Engineer: The target is a YlbF family regulator, with this sequence: MNTVVKLDKQIIMHKMQELCSLLLQDEGYKEMRDMIDQFAADEQATTQYEKFMEKHQALEEKERQNIELLASEIQVYEEEERALYDHPLIRRFIYAQREFSQLHQQISHYFTKSVELNRLPESNELGKKACGCGGSCSGSH

The starting binder is this nanobody: QLQLVESGGGLVQAGGSMRLSCAASRNVEWYSVGWHRQAPGKQRELVAKILWFGASYADSVKGRFTISRDNTKNTVYLQMNSLKVEDTAVYYCAAGLSKNGPNYWGQGTQVTVSS

Predicted starting complex, target first:
């Protein structure tokens, strides 16, 4: 049996290492990483965010089951959601989380489109909003 | 309530390998997720922990155990190689957003390493 044809991953992975090195050196990246670290170090902020995420998950489950939400449930949910964005540490954490997720989605989408088209996509071929990373888009709201 | 369910434990001979899984009830990408173990009559100890931006290991398992995460499946893995009888314990998955320690714990899975 002849030798199997293999993709030369070494060159590709070397370029990925260079890309990651640029990211790690970026001042904006370092700043957003600090936002995540500050959030994680604050017990009140992490507790408040966690309690909201539990409520969010419970309401999503009701909607999946076609259970109508009470007006009071929606009002309380919206008030608690606004309170998250009024909290400086939580707001910055959500921002950093979104920025990293968007970068990952953009890179993944570019890769996927290149393979799909069998050529590099042009800018107008990337304009579609993609929520293609598993449950991360639904987990954020 | 975040729920954590461990699986993959069992009986294995010394020198063997085993992979533990921790399935989370929601996305844990931004959580600190770790494995702790407790042998009979001993204190629970941290074995491995994965953060959004790194992993750490107890000295007793470095080079033999690897923690990893698959966010598309909300699952954290512990690959255990070159197992020793001393690795026999109940292994617990734990998670939290706070750096000061986990808030959620699984029920545990037994790992038994026979000589």
């Amino acid at each position: 049996m002849n030798t199997v044809v293999k993709l030369d991953k070494q060159i590709i992975m070397h370029k990925m290492q260079e890309l990651c090195s640029l990211l790690l050196q970026d001042e904006g990246y370092k700043e957003m990483r600090d936002m995540i670290d500050q959030f994680a170090a604050d017990e009140q902020a992490t507790t408040q965010y966690e309690k909201f995420m539990e409520k969010h998950q419970a309401l999503e489950e009701k909607e999946r089951q076609n259970i109508e939400l009470l007006a009071s449930e929606i009002q309380v949910y919206e008030e608690e959601e606004r309170a998250l964005y009024d909290h400086p540490l939580i707001r910055r954490f959500i921002y950093a989380q979104r920025e990293f997720s968007q970068l990952h989605q953009q890179i993944s989408h570019y890769f996927t489109k290149s393979v799909e088209l069998n050529r590099l996509p042009e800018s107008n071929e990337l304009g579609k909003k993609a929520c293609g990373c598993g449950g991360s888009c639904s987990g954020s709201h | 309530q975040l729920q954590l369910v461990e699986s993959g434990g069992g009986l294995v001979q010394a020198g063997g390998s085993m992979r533990l899984s921790c399935a989370a009830s929601r996305n844990v990408e931004w959580y600190s997720v770790g494995w702790h173990r407790q042998a009979p009559g001993k204190q629970r100890e941290l074995v491995a922990k994965i953060l959004w931006f790194g992993a750490s290991y107890a000295d007793s398992v470095k080079g033999r155990f690897t923690i990893s995460r698959d966010n598309t499946k909300n699952t954290v893995y512990l690959q255990m190689n070159s197992l020793k009888v001393e690795d026999t314990a109940v292994y617990y998955c734990a998670a939290g957003l706070s750096k000061n320690g986990p808030n959620y714990w699984g029920q545990g899975t037994q790992v038994t390493v026979s000589s």

Analyst: All the structures and outcomes here are computed predictions, and none is measured by experiment.

Engineer: Numbering straight along each chain, binder Ser98 in CDR3 hydrogen-bonds to target Glu43. Quick sanity check on Ser98 to His: predicted gain, loss, or wash?

Analyst: A loss, so the starting binder remains the parent sequence. The variant has no reliable placement on the target. The bulkier ring may fit poorly here, but there are no contacts to confirm that.

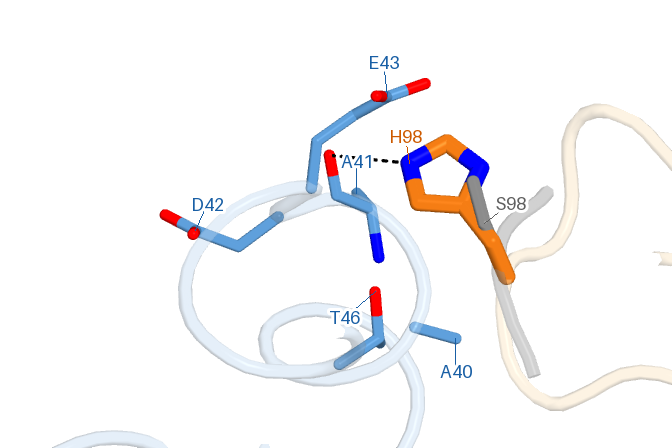
Ser98 to His near target Glu43 and Thr46, with the old side chain gray, the new one orange and target residues blue. Each close-up shows one of several predicted models, with close polar atoms joined by dashes; the text follows the consensus of the predictions, so the two can differ.

Engineer: Binder Trp30 in CDR1 rests against target Ile36, Phe93, Gln97 and Phe100. Give a verdict on Trp30 to Phe: tighter, looser, or the same?

Analyst: Predicted looser, so Trp30 stays. How this design would sit is uncertain. The smaller ring probably covers too little of that largely hydrophobic patch.

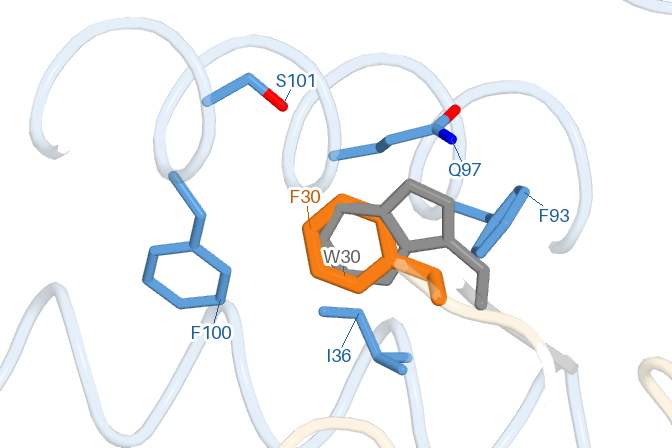
Trp30 to Phe among target Ile36, Phe93, Gln97 and Phe100.

Engineer: Back to binder Ser98 and its hydrogen bond to target Glu43. What happens to binding with Ser98 to Asn?

Analyst: Predicted binding increases greatly, and this design becomes the parent sequence. Asn98 hydrogen-bonds to target Thr46 and packs against it, in place of the Glu43 bond. Its amide reaches farther than a serine hydroxyl, which may suit the distance to that helix.

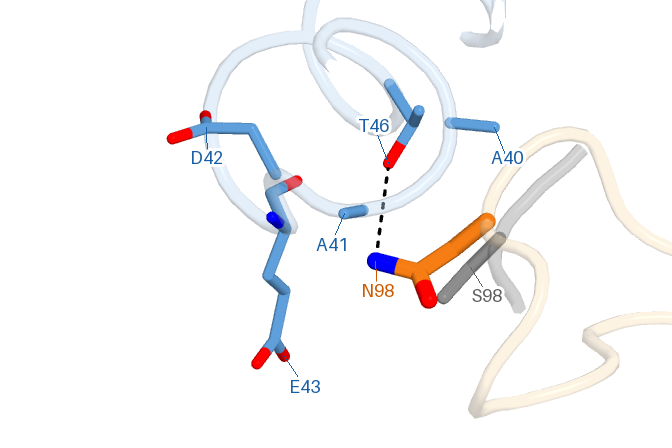
Ser98 to Asn beside target Glu43 and Thr46.

Engineer: Binder Tyr104 in CDR3 lies against target Glu50 and hydrogen-bonds to both Glu50 and Glu54. Is Tyr104 to Phe a gain, a loss, or a wash?

Analyst: A large predicted loss, so Tyr104 is kept. Phe104 touches both glutamates but has no hydroxyl to donate a hydrogen bond, and binder Trp52 also loses contact with target Tyr29. The likely lesson is that these carboxylates need a polar partner as well as a ring.

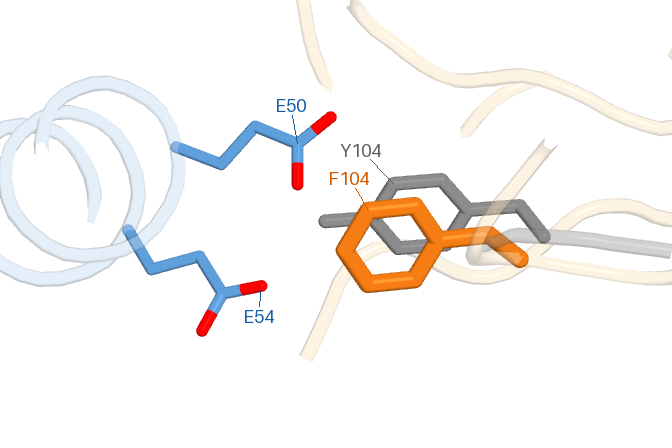
Tyr104 to Phe beside target Glu50 and Glu54.

Engineer: Binder Leu97 in CDR3 nestles among target Phe39, Thr46, Tyr49 and Glu50. What is the verdict on Leu97 to Tyr: tighter, looser, or the same?

Analyst: Much looser in the prediction, and Leu97 stays. No trustworthy bound arrangement emerges. A site that accommodates a branched aliphatic side chain plausibly lacks room for a long, rigid ring with a polar tip.

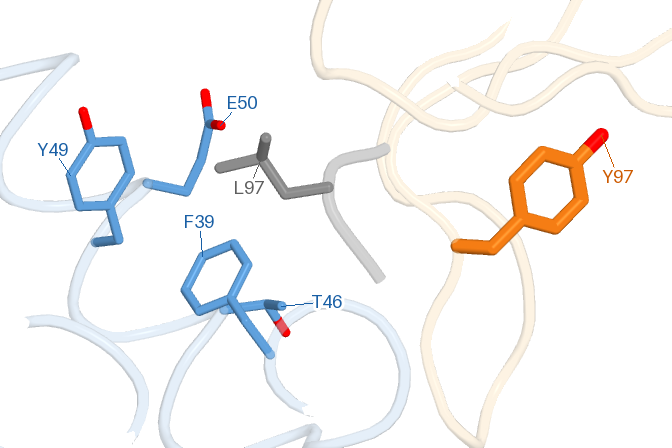
Leu97 to Tyr, laid onto the parent's pose, with target Phe39, Thr46, Tyr49 and Glu50.

Engineer: In the binder's CDR2, Trp52 touches target Tyr29, Ile36 and Phe100, while Phe53 touches target Arg33, Ile36 and Asp37. What happens with Trp52 to Tyr and Phe53 to Trp together?

Analyst: Binding is predicted to decrease, so neither swap is kept. Tyr52 holds on to Ile36 and hydrogen-bonds to Asp37, but gives up Tyr29 and Phe100. Trp53 has the same partners as before, and binder Lys99 loses its salt bridge to target Asp37. The reduced packing and lost bridge may explain the drop, though neither swap can be blamed alone.

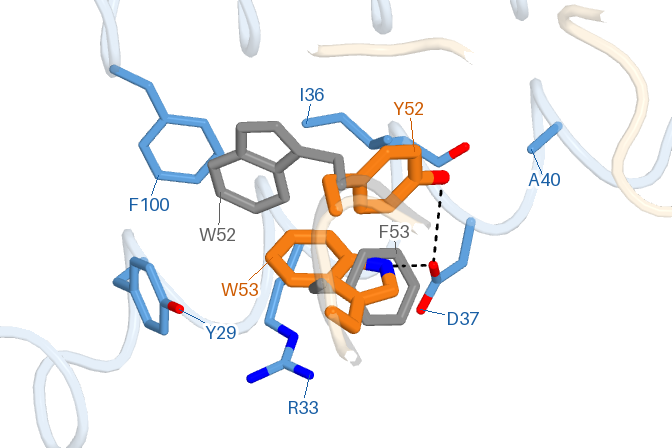
Trp52 to Tyr and Phe53 to Trp, with target Tyr29, Arg33, Ile36, Asp37 and Phe100.

Engineer: Binder Asn98 sits against target Thr46 and hydrogen-bonds to it. Quick check on Asn98 to Val: gain, loss, or wash?

Analyst: A large computed loss, so Asn98 remains. The complex is too uncertain to read contacts from. Valine's side chain cannot hydrogen-bond, but serine and histidine can and also trail asparagine, so size and geometry probably matter along with polarity.

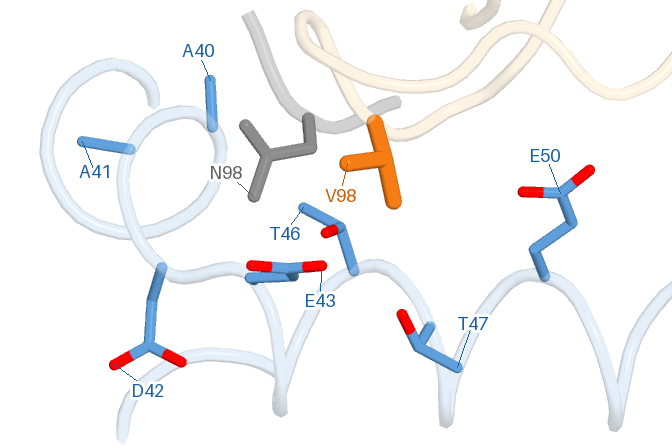
Asn98 to Val near target Glu43, Thr46 and Thr47.

Engineer: With Asn98 in the parent sequence, binder Trp30 still covers target Ile36, Phe93, Gln97 and Phe100. Is Trp30 to Phe tighter, looser, or the same in this setting?

Analyst: Predicted far looser, and Trp30 is retained. Again the binder finds no dependable position, which suggests that the improved CDR3 cannot make up for a smaller ring in CDR1.

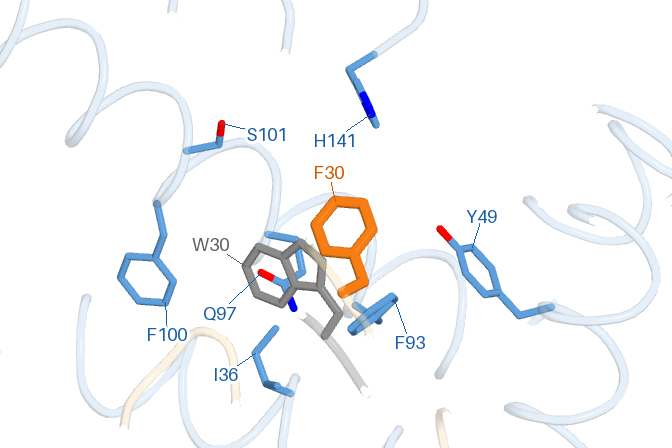
Trp30 to Phe, with target residues including Ile36, Tyr49, Phe93, Gln97 and Phe100.

Engineer: Next to binder Trp30 on that patch, binder Tyr31 touches target Glu50 and hydrogen-bonds to it. Suppose Trp30 to Met and Tyr31 to Ala go in together. What happens to binding?

Analyst: Modelled binding decreases sharply, and both swaps are dropped. This design cannot be placed with confidence. Removing both rings probably strips too much surface from CDR1, but the pair does not show how the cost is shared.

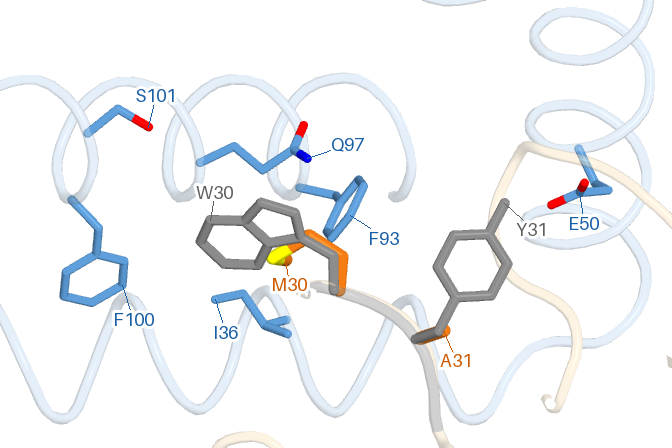
Trp30 to Met and Tyr31 to Ala, laid onto the parent's pose, with target Ile36, Glu50, Phe93, Gln97 and Phe100.

Engineer: Binder Arg26 in CDR1 has a salt bridge to target Glu50 and a hydrogen bond to Gln57. Binder Asn103 in CDR3 makes no lasting contact. Arg26 to Tyr with Asn103 to Ser: gain, loss, or wash?

Analyst: A predicted gain, and both swaps enter the parent sequence. Tyr26 lies against Gln57, and Ser103 hydrogen-bonds to Glu50. Binder Leu97 adds a backbone hydrogen bond to Glu50, and binder Tyr104 now packs against target Glu54. Meanwhile binder Trp30 loses target Ile36, binder Trp52 loses target Tyr29, and binder Lys99 loses its bridge to target Asp37. Better hydrogen bonding around Glu50 may outweigh those losses, though this design alone cannot credit either swap.

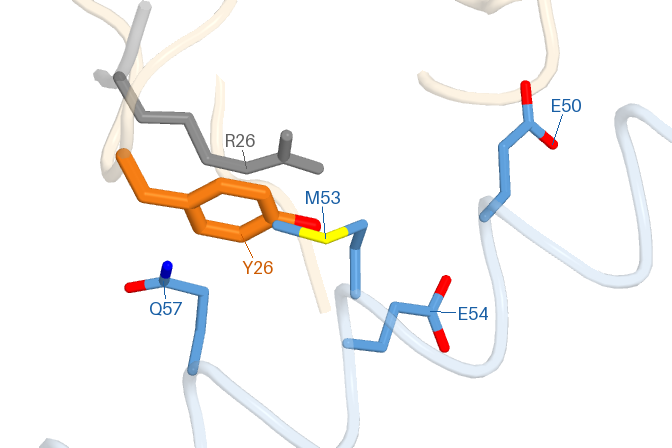
Arg26 to Tyr near target Glu50, Met53, Glu54 and Gln57.

Engineer: Binder Gly101 in CDR3 has no consistent partner on the target. What does Gly101 to Arg do to binding?

Analyst: It increases in the prediction, so Arg101 joins the parent sequence. The arginine lies along target Glu43 and forms a salt bridge with it. Binder Trp30 regains target Ile36, and binder Lys99 regains its bridge to target Asp37. A side chain here may add contact or steady a loop that glycine leaves flexible, so charge need not be the cause.

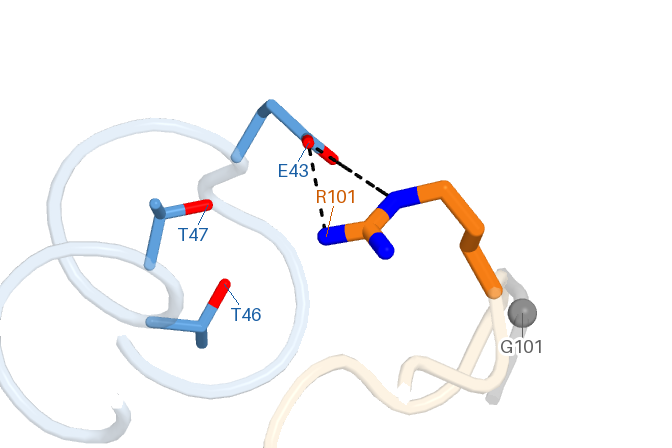
Gly101 to Arg beside target Glu43, Thr46 and Thr47.

Engineer: So binder Trp30 again touches target Ile36, Phe93, Gln97 and Phe100. Give a verdict on Trp30 to Tyr: tighter, looser, or the same?

Analyst: Predicted about the same, and the parent sequence keeps Trp30. Tyr30 reaches Ile36, Phe93 and Gln97 but misses Phe100. Binder Trp52 picks up target Tyr29 and Arg33, while binder Phe53 loses target Ile36. Tyrosine's extra reach and polar group may make it a better stand-in than phenylalanine, although the parent sequence has also changed since those designs.

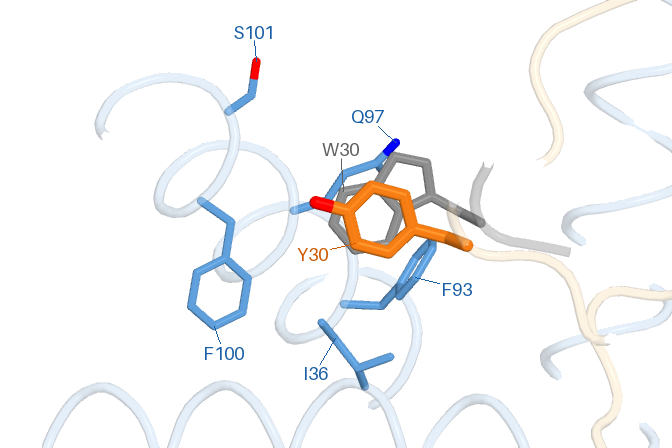
Trp30 to Tyr among target Ile36, Phe93, Gln97 and Phe100.

Engineer: Binder Arg101 has its packing and salt bridge with target Glu43. Sanity check on Arg101 to Lys: gain, loss, or wash?

Analyst: A computed wash, so Arg101 stays. Lys101 makes the same contacts with Glu43, though binder Asn98 loses its hydrogen bond to target Thr46. One long, positive side chain appears to serve as well as the other.

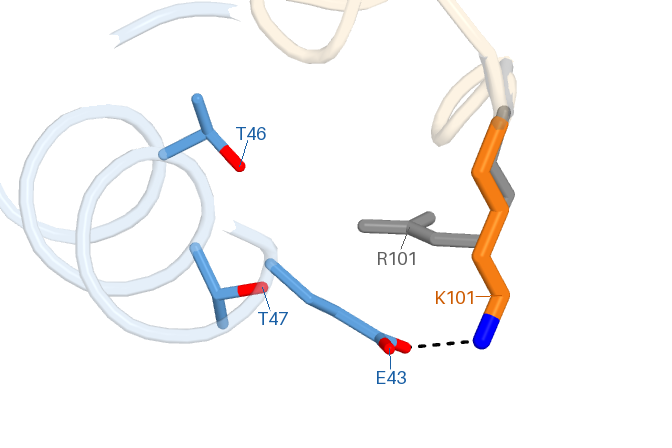
Arg101 to Lys beside target Glu43, Thr46 and Thr47.

Engineer: Binder Tyr26 leans on target Gln57. Is the reversal, Tyr26 to Arg, tighter, looser, or the same?

Analyst: Expected binding is about the same, and Tyr26 is kept. Arg26 also leans on Gln57, without recovering its bridge to target Glu50. Binder Trp52 gains target Arg33 and binder Asn98 bonds to target Glu43, while binder Phe53 and Tyr104 stop packing against target Ile36 and Glu50, respectively. Since the reversal makes little difference, Asn103 to Ser probably supplies the earlier paired gain, with the caveat that Arg101 is now present.

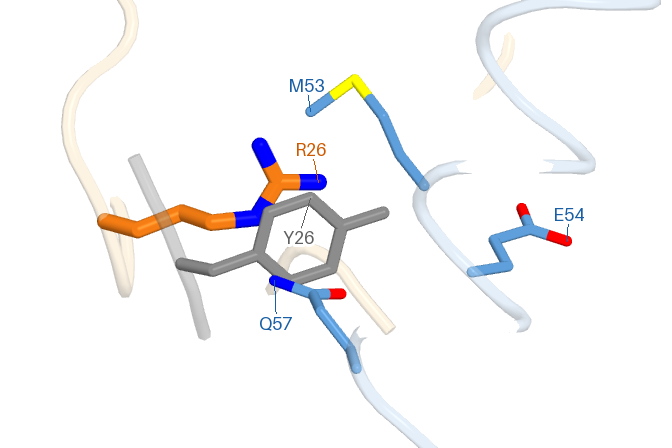
Tyr26 to Arg near target Met53, Glu54 and Gln57.

Engineer: Binder Gly96 in CDR3 only grazes target Glu50. If Gly96 to Gln goes in, what happens to binding?

Analyst: Predicted binding decreases steeply, so Gly96 stays. Gln96 finds no stable partner. Binder Asn98 gains a hydrogen bond to target Glu43 and binder Arg101 a salt bridge to Glu50, but binder Trp30 loses target Ile36 and Phe93, and binder Phe53 also leaves Ile36. A side chain here may reshape the loop and shift the binder off the hydrophobic patch.

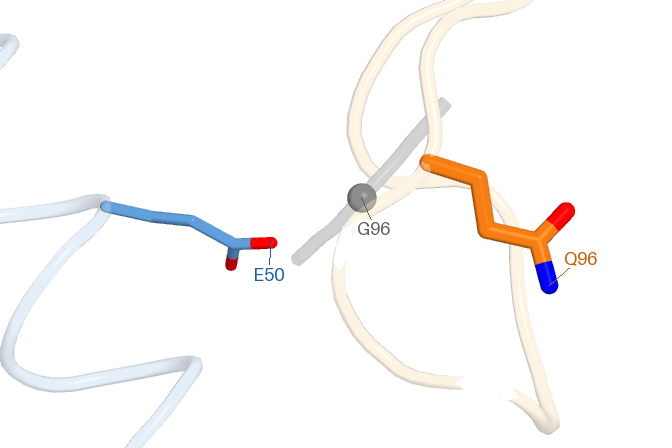
Gly96 to Gln near target Glu50.

Engineer: In the current parent sequence, binder Tyr31 just brushes target Met53. Is Tyr31 to Phe a gain, a loss, or a wash?

Analyst: A predicted wash, leaving Tyr31 in place. Phe31 settles against Met53, as does binder Tyr26. The hydroxyl seems dispensable now that it no longer bonds to target Glu50, and the added packing brings no clear benefit.

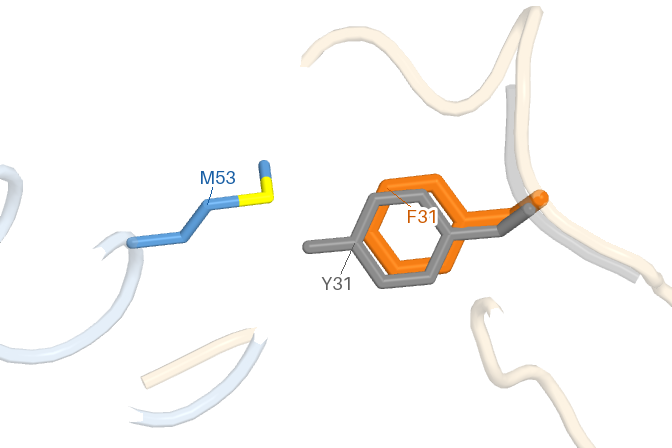
Tyr31 to Phe beside target Met53.

Engineer: Return to binder Arg101, salt-bridged to target Glu43. What happens to binding with Arg101 to Tyr?

Analyst: Modelled binding stays roughly put, and Arg101 remains. Tyr101 makes only glancing contact with Glu43. Binder Asn98 gains a hydrogen bond to the backbone of target Ala40, and binder Phe53 loses target Ile36. The salt bridge therefore looks optional. Arginine, lysine and tyrosine may all restrain the loop more than glycine does, which the contacts alone cannot establish.

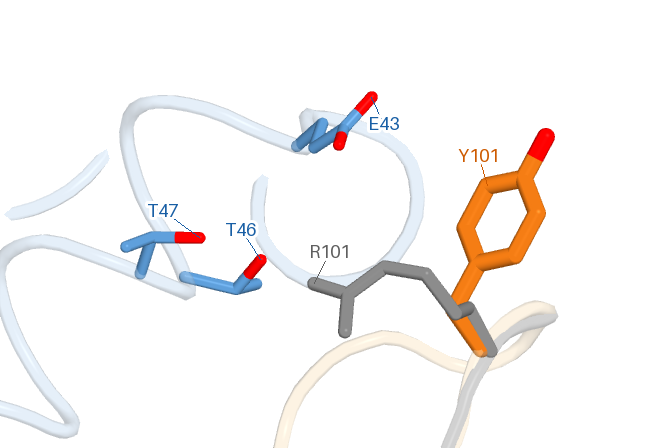
Arg101 to Tyr beside target Glu43, Thr46 and Thr47.

Engineer: Binder Tyr104 now lies across target Glu50 and Glu54 and hydrogen-bonds to Glu54. Your verdict on Tyr104 to Gly: tighter, looser, or the same?

Analyst: Predicted much looser, so Tyr104 stays. Gly104 has no sustained contact with the target. Losing both ring and hydroxyl is the likely cost, perhaps with added loop flexibility.

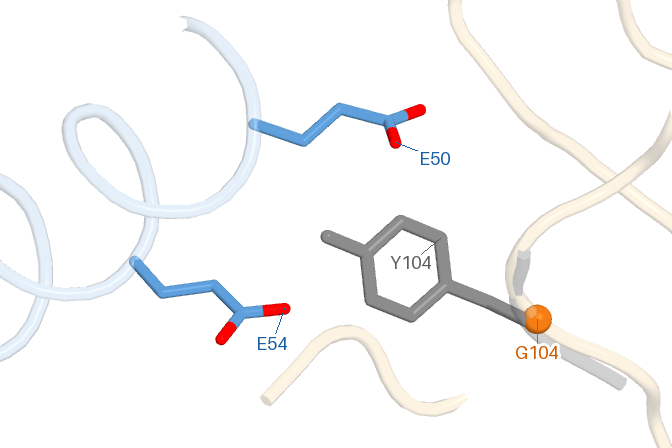
Tyr104 to Gly beside target Glu50 and Glu54.

Engineer: Which design comes out best overall?

Analyst: The one carrying Arg26 to Tyr, Ser98 to Asn, Gly101 to Arg and Asn103 to Ser. It is predicted to bind far better than the start, and its interface is modelled with confidence. Its sequence is: QLQLVESGGGLVQAGGSMRLSCAASYNVEWYSVGWHRQAPGKQRELVAKILWFGASYADSVKGRFTISRDNTKNTVYLQMNSLKVEDTAVYYCAAGLNKNRPSYWGQGTQVTVSS

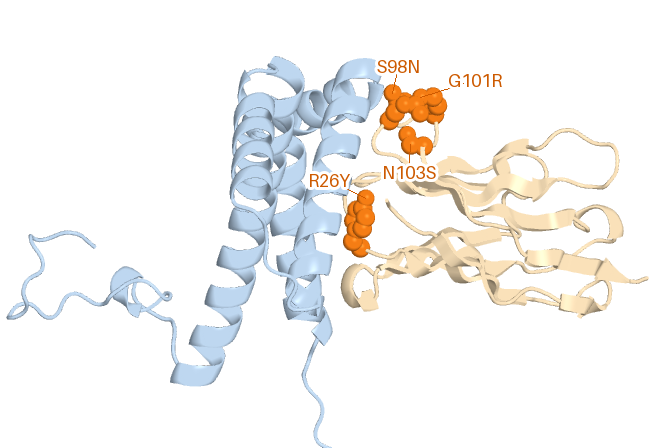
The whole final complex, with the target pale blue, the binder pale orange and the side chains that differ from the start as orange spheres.

Engineer: What does this target want from a binder?

Analyst: The predictions favor large aromatics over the helical patch around target Ile36, Phe93 and Phe100. That means Trp at binder position 30, with Tyr tolerated in the best design, and Trp52 and Phe53 alongside. Binder Leu97 suits the site by target Phe39 and Tyr49.

Along the acidic stretch, they favor well-placed hydrogen-bond donors: binder Asn98 for target Thr46, binder Ser103 for target Glu50, and binder Tyr104 for target Glu54. Binder Lys99 pairs with target Asp37, though no swap tests it. There is more freedom at binder position 101, where Arg beats Gly and Lys or Tyr does about as well as Arg. Position 26 accepts Tyr or Arg, and position 31 Tyr or Phe.

In the binder, the predictions argue against Phe at 30, Gln in place of Gly96, Tyr at 97, His or Val at 98, and Phe or Gly at 104, as well as the pairings of Met30 with Ala31 and Tyr52 with Trp53.